The target is dienelactone hydrolase endo-1,3,1,4-beta-D-glucanase from Exidia glandulosa HHB12029.

Target sequence: MSLCKDCLVTARHEGTPAGGFQQIGGIDTYVSLPPAGTEYAKDKAVLFLTDVFGPRALHAQLLADDYARAGYQVYVPDYLNNDPVTEEMRATPGFDIMTDWGPRHTQAHTQPILDKVIDALRSERGIKTFGCTGYCFGGRYGVDLALSNTVASSVIAHPGLVTLDDFIALRKVSAAKFMIVSCEDDFSFGLELQAQVDEALNGWPNYERKFWKGCRHGFAVRADPKDDVARTAKEEAFGATVEWFKKTL

Starting minibinder: MRRRGRREFLEAAREFLRRYRAGRATREDFREMRRAFREAGLSDQAYWAVIDRADSESYERILERALRR

A model of the two together, with the target as the first chain:
């Protein structure tokens, strides 16, 4: 299998988003705030770093709303430059995400967009402390934000585009608290790489990894709600992430 | 499973990265480089991680990442 099929697999989600889009730093950003009457830290924010489907995908909006209900201001930047992987692309015969989409969404294309949103949140919205949660494609940026010490806490789930060297560097330069949500069947973050990362970060007090047996890449962000096993695992991963943020943000 | 030699792979990868940074890499160049990764026994993940960093890291570091797996 030469295609990243789990990167392209989605399931139909249902629900009404609680948040909405705003321009932040000139970038379309889905914003979800705690419900009215909820006490929360006004100077803290969670950056939700999407998979390849972007902030207009219902699965991303609903999960961002879940973090908001847990008491966090949640910002979901369109760091894909209004160019997410679409249904039409996926239906196109011979579409290959790594050749046909990936070159337009490298670090050099993506990070400057994310920087604009972060700078505006600091200067215009009074945010002083950031956490982030990154899924698949967004996992790479959860690592980068930790490497730059931009976030105090980073959670990445079934990350794509990461290498062992990233984690070796993380231990050397980052003060961020860092958690990995991982699973058994993940071609982008396989069992061997998981073990190598555990070895490289062994004894580092900032680091934790959690593991879901029987789950596949994408489970934490876009698990099929009608698959009870996958849905339960997604809920558990969300809970672990919130518990992490309670300790680290 | 016929593997491309390490030296051949490294030469192909360096030439691709030069074309890419000069703005001259075509869609066929990307496809050929992906095939070269497979022939060298490297995963599609390794290929994507290299492309993701092609603008921002030295050739030596990019290629070391690709071969470390």
């Amino acid at each position: 299998m030469s295609l990243c099929k789990d990167c392209l697999v989605t399931a139909r989600h249902e629900g009404t988003p609680a948040g909405g889009f705003q321009q932040i730093g000139g970038i379309d950003t889905y914003v979800s705030l705690p419900p009215a009457g909820t006490e929360y830290a006004k100077d803290k924010a969670v950056l939700f770093l999407t998979d390849v489907f972007g902030p207009r995908a219902l699965h991303a909006q609903l999960l961002a709303d879940d973090y908001a209900r847990a008491g966090y201001q949640v910002y979901v930047p369109d760091y894909l430059n209004n160019d997410p992987v679409t249904e039409e692309m996926r239906a196109t015969p011979g579409f290959d995400i790594m050749t046909d989409w990936g070159p337009r969404h490298t670090q050099a294309h993506t990070q400057p967009i994310l920087d604009k949103v972060i700078d505006a949140l600091r200067s215009e919205r009074g945010i002083k402390t950031f956490g982030c949660t990154g899924y698949c494609f967004g996992g790479r940026y959860g690592v980068d934000l930790a490497l730059s010490n931009t976030v105090a806490s980073s959670v990445i789930a079934h990350p794509g585009l990461v290498t062992l060297d990233d984690f070796i560097a993380l231990r050397k330069v980052s003060a961020a608290k860092f958690m990995i949500v991982s699973c058994e069947d993940d071609f982008s973050f396989g069992l061997e790489l998981q073990a190598q990362v555990d070895e490289a970060l062994n004894g580092w007090p900032n680091y934790e990894r959690k593991f879901w047996k029987g789950c596949r890449h994408g489970f934490a962000v876009r698990a099929d709600p009608k698959d009870d096993v996958a849905r339960t695992a997604k809920e558990e991963a969300f809970g672990a992430t919130v518990e992490w943020f309670k300790k680290t943000l | 499973m016929r593997r491309r030699g390490r030296r051949e792979f490294l030469e192909a990868a360096r030439e691709f990265l030069r074309r890419y940074r000069a703005g001259r890499a075509t869609r066929e160049d990307f496809r050929e480089m992906r095939r070269a990764f497979r022939e060298a026994g490297l995963s599609d993940q390794a290929y994507w991680a290299v492309i993701d960093r092609a603008d921002s890291e030295s050739y030596e570091r990019i290629l070391e990442r690709a071969l470390r797996r």

All structures and binding effects described here were computed, and none was measured.

The first mutant combined D44Q, W48N and R53W in the binder's third helix, and the modelled interaction got much weaker. No reliable pose emerged. W48 had rested against the target's I97, M98, W101, G102 and L161, a largely hydrophobic patch that a small, polar asparagine would cover poorly. D44 had touched target M98, and R53 had paired with target D166, so the damage could have had several sources.

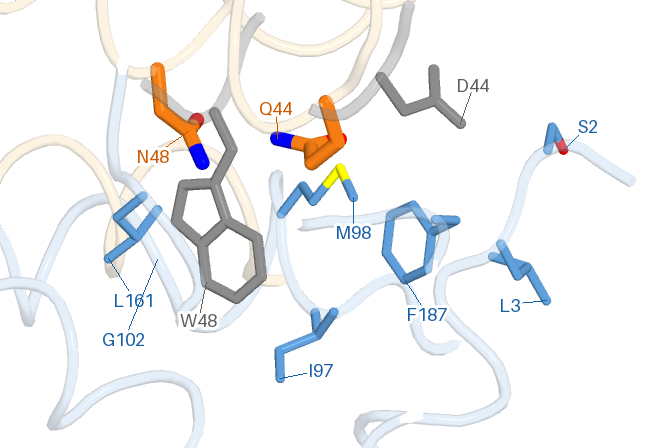
W48N and D44Q overlaid on the earlier pose near target I97, M98 and L161, with old side chains gray, new ones orange and target residues blue. Each close-up shows one of several predicted models, with close polar atoms joined by dashes; the discussion ignores those that don't recur across predictions.

R31K, Y47W and R53N together were predicted to be very harmful, leaving the binder's placement uncertain. R31 had only grazed the target, but Y47 had leaned on target M98, where tryptophan might be too bulky. Asparagine at 53 lacked the charge and probably the reach to reproduce arginine's salt bridge to target D166 and hydrogen bond to the target's L161 backbone.

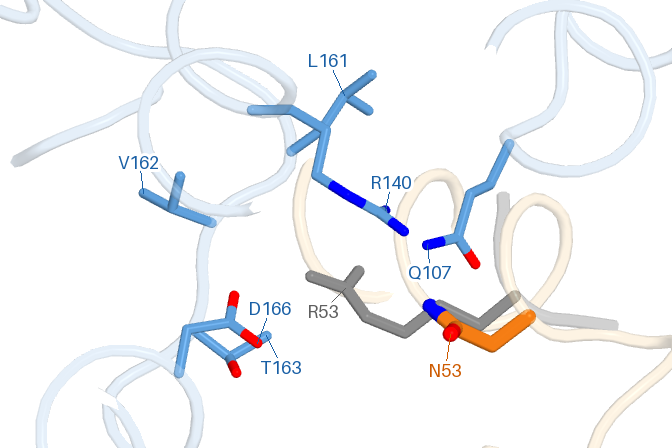
R53N overlaid on the earlier pose near target R140, L161 and D166.

With R34K and R69F, the modelled interaction got stronger, and this mutant became the incumbent. K34 kept the salt bridge to target D96 and also packed against target D96 and T99. F69 exchanged a salt bridge with target E192 for packing on target T163. Nearby, binder R31 picked up a salt bridge to target D100. A snugger fit along this stretch may have helped, though neither edit was tested alone.

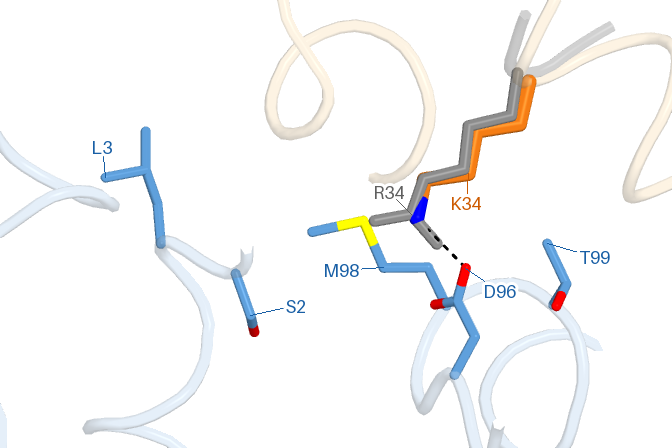
R34K beside target D96, M98 and T99.

Three serine edits, D44S, Y47S and A49S, made predicted binding far weaker, with no dependable pose. Serine at 47 removed the ring that had covered target M98 and T99, while serine at 49 added a hydroxyl where alanine had brushed target L161. Lost nonpolar coverage was a plausible cause.

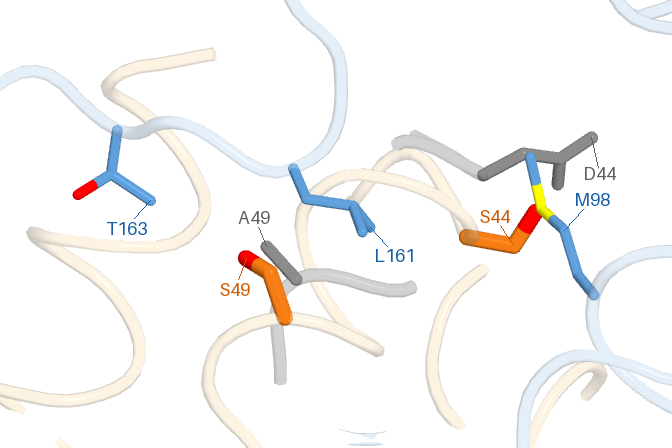
D44S and A49S overlaid on the earlier pose near target M98, L161 and T163.

The mutant carrying D52T, R65Y and F69S also fell far below the incumbent in the predictions, and could not be placed with confidence. D52 had hydrogen-bonded to the target's Q107 backbone and paired with target R140. Threonine branches close to the main chain and might have fitted awkwardly there. The other edits removed R65's charge, which had paired with target D166, and F69's ring.

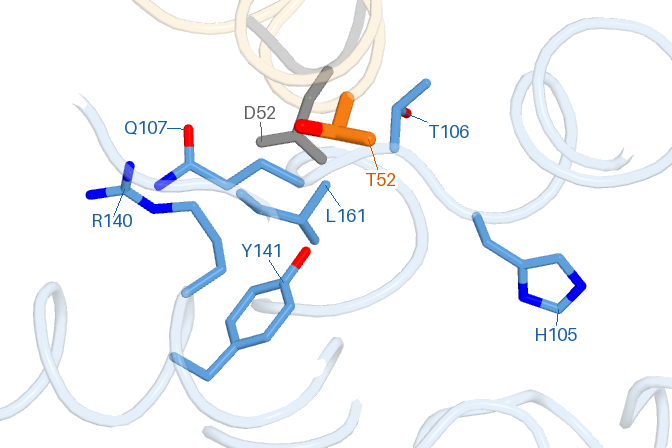
D52T near target Q107, R140 and L161.

R31N, D52N and R65L were predicted to be harmless as a set, and the incumbent stayed. Their salt bridges to target D100, R140 and D166, respectively, all disappeared. However, N52 kept the backbone-to-backbone hydrogen bond with target Q107 and packed against target T106 and L161, while binder D55 gained a hydrogen bond to target T106. Those charge pairs therefore looked dispensable, or at least replaceable.

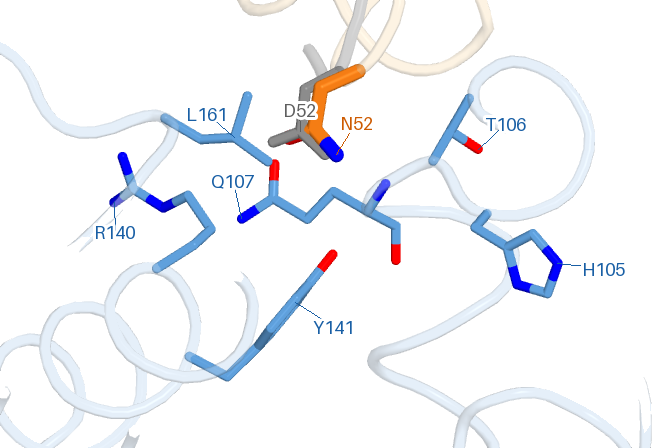
D52N among target T106, Q107, R140 and L161.

Pairing D44L with I51N weakened the modelled interaction sharply, and the pose became uncertain. D44 had touched target M98, and I51 had barely reached target T106, so the contacts explained little. The loss might have involved the binder's own helix packing.

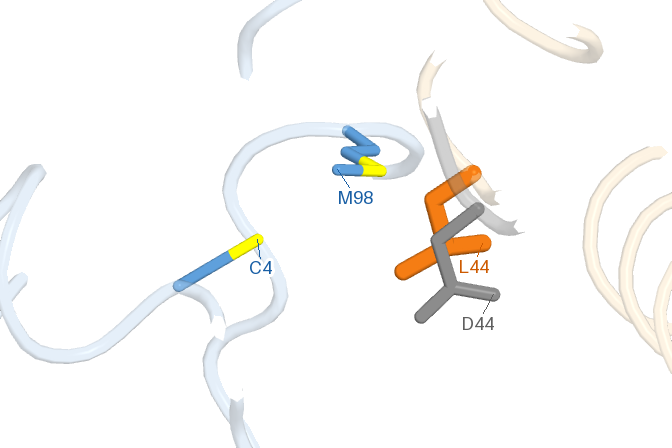
D44L overlaid on the earlier pose near target C4 and M98.

D44F, W48V and R53L proved strongly harmful in the model, yielding no credible pose. Valine kept position 48 hydrophobic but was probably too small to span target I97, M98, W101 and L161. Leucine at 53 could not make arginine's polar contacts, and phenylalanine added considerable bulk at 44.

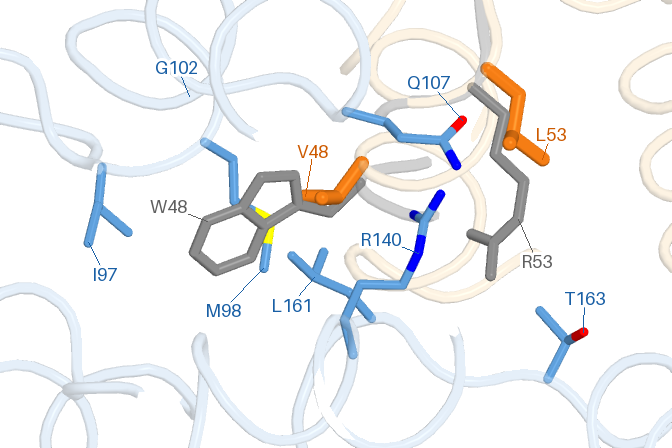
W48V and R53L overlaid on the earlier pose near target I97, M98, R140 and L161.

Replacing two arginines through R31Y and R68Y brought a large drop in predicted binding and no settled pose. They had formed salt bridges with target D100 and D165, respectively. Since R31N had been tolerated in another combination, suspicion fell on tyrosine's bulk at 31 or on the change at 68.

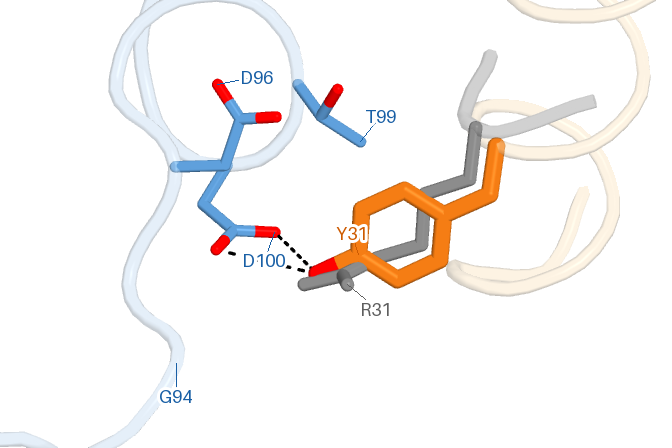
R31Y near target D96, T99 and D100.

For Q45M with R53A, the modelled interaction was much weaker and the placement unreliable. Q45 had packed on target S188. Alanine at 53 relieved a like-charge approach to target R140, but also removed the side chain reaching target L161 and D166. Every replacement of R53 had now fared badly, although always alongside other edits.

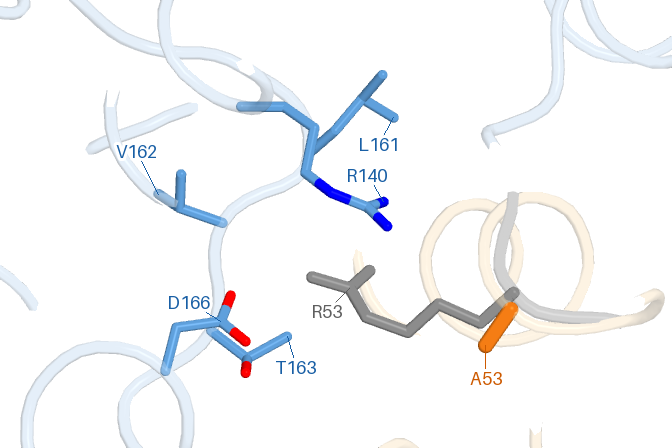
R53A overlaid on the earlier pose near target R140, L161 and D166.

A40M, Y47F and R68E were predicted to do substantial harm, again without a trustworthy pose. A40 had made no consistent target contact, and Y47F removed only a hydroxyl from the ring lying on target M98 and T99. R68E put a negative charge where arginine had paired with target D165, making repulsion one reasonable explanation.

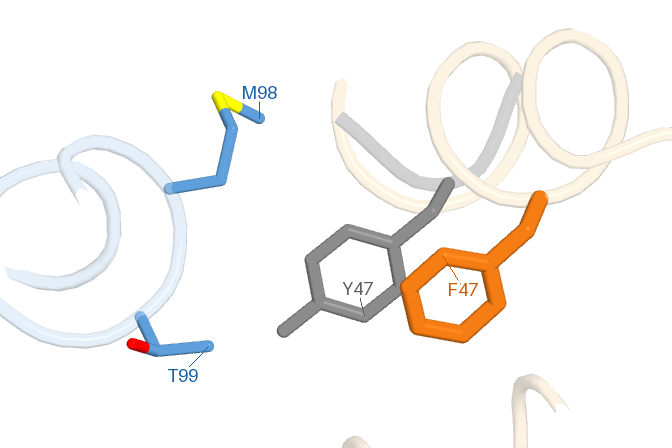
Y47F beside target M98 and T99.

Under F30V, I51L and F69M, the modelled interaction got far weaker and the binder shifted. V30 still touched target T99 but no longer reached target P103, L51 now met target M98, and M69 lost the contact with target T163. The salt bridges from binder R31 and K34 to target D100 and D96 also went. F30's broad ring may have helped hold the second helix in place.

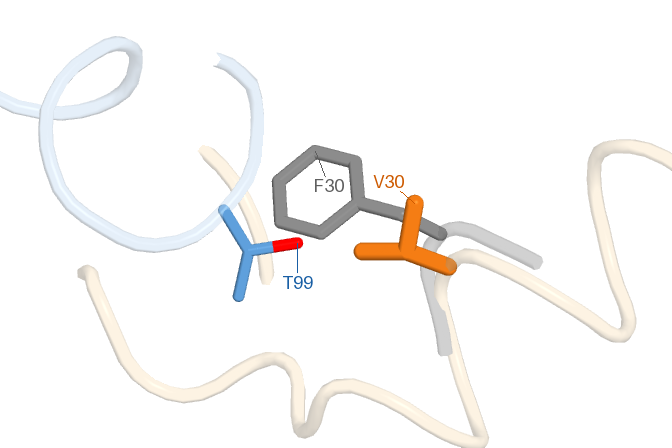
F30V near target T99, with the old binder overlaid on the new pose.

The combination of I51V, D52N and S58E was predicted to be helpful and became the incumbent. N52 gave up the salt bridge to target R140 but retained hydrogen bonding to the target's Q107 backbone and added packing on target T106. V51 barely touched the target, and E58 made no steady contact. Elsewhere, binder Y47 gained a hydrogen bond to the target's M98 backbone and A49 settled against target L161, while R65 lost its links to target T163 and D166. A subtle reseating of the third helix may have accounted for the gain.

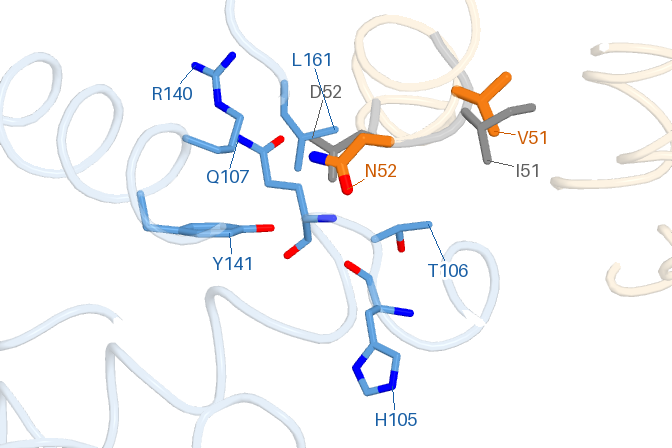
D52N and I51V near target T106, Q107, R140 and L161.

Y20H with R35E weakened predicted binding. H20 packed on target P103, whereas tyrosine had only skimmed target T106, but binder Y47 lost its hydrogen bond to target M98 and its packing on target T99. Position 35 made no steady contact before or after, so any effect of its charge reversal was presumably indirect.

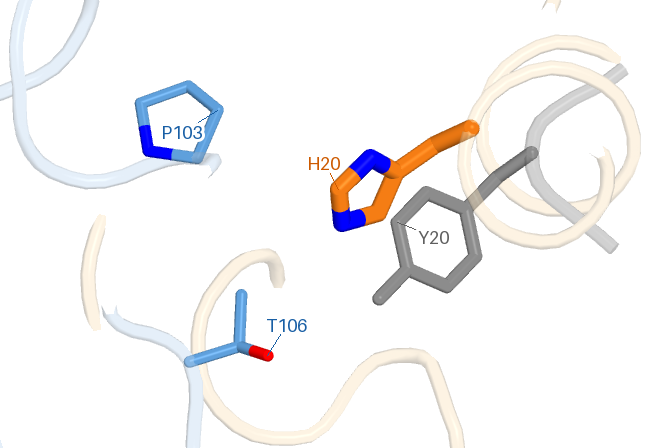
Y20H near target P103 and T106.

When Y20H came with A13V and F16V, the modelled interaction got stronger, and these edits were kept. H20 again met target P103, now joined by binder V51, and binder R31 gained a hydrogen bond to the target's G94 backbone. Binder R53 lost its salt bridge to target D166 and paired with target D144. Neither V13 nor V16 made steady target contact, so they may have acted through the binder's internal packing. The opposite outcomes with H20 suggested that its companions mattered.

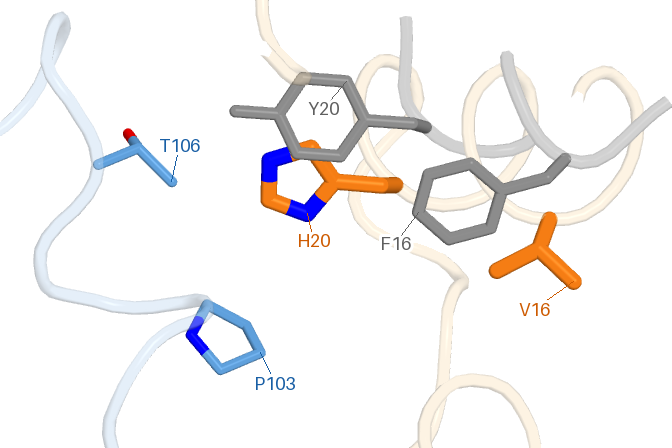
Y20H and F16V, with target P103 and T106.

This mutant was the best overall, with a confidently modelled interface and much stronger predicted binding than the start. It carried A13V, F16V, Y20H, R34K, I51V, D52N, S58E and R69F.

Final sequence: MRRRGRREFLEAVREVLRRHRAGRATREDFREMKRAFREAGLSDQAYWAVVNRADSEEYERILERALRF

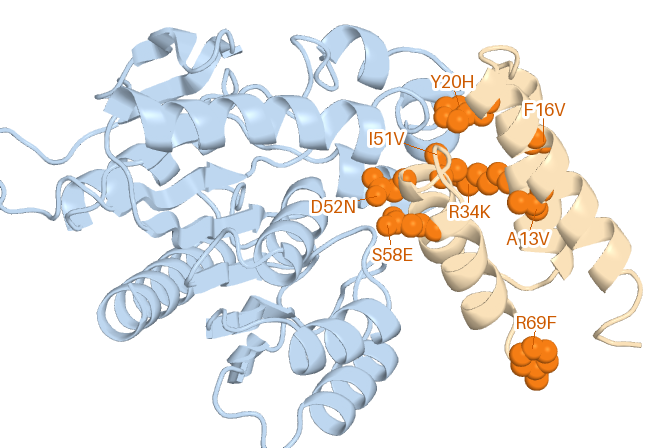
The final complex, with the target pale blue, the binder pale orange and side chains changed from the start as orange spheres.

For this target, the predictions favored an aromatic center on the binder: W48 over target I97, M98, W101 and L161, Y47 on target M98 and T99, and F30 on target T99 and P103. Around it, they favored positive side chains at binder positions 27, 31 and 34, facing target D96 and D100, although the charge at 31 was negotiable. Binder position 52 accepted aspartate or neutral asparagine, with its backbone bonded to target Q107. R53 appeared worth keeping despite the nearby target R140, as did D44 and R68.

The predictions argued against shrinking the central aromatics, replacing R53 or D44, and placing an acid opposite target D165. Because every mutant combined edits, these preferences remain inferences about individual positions.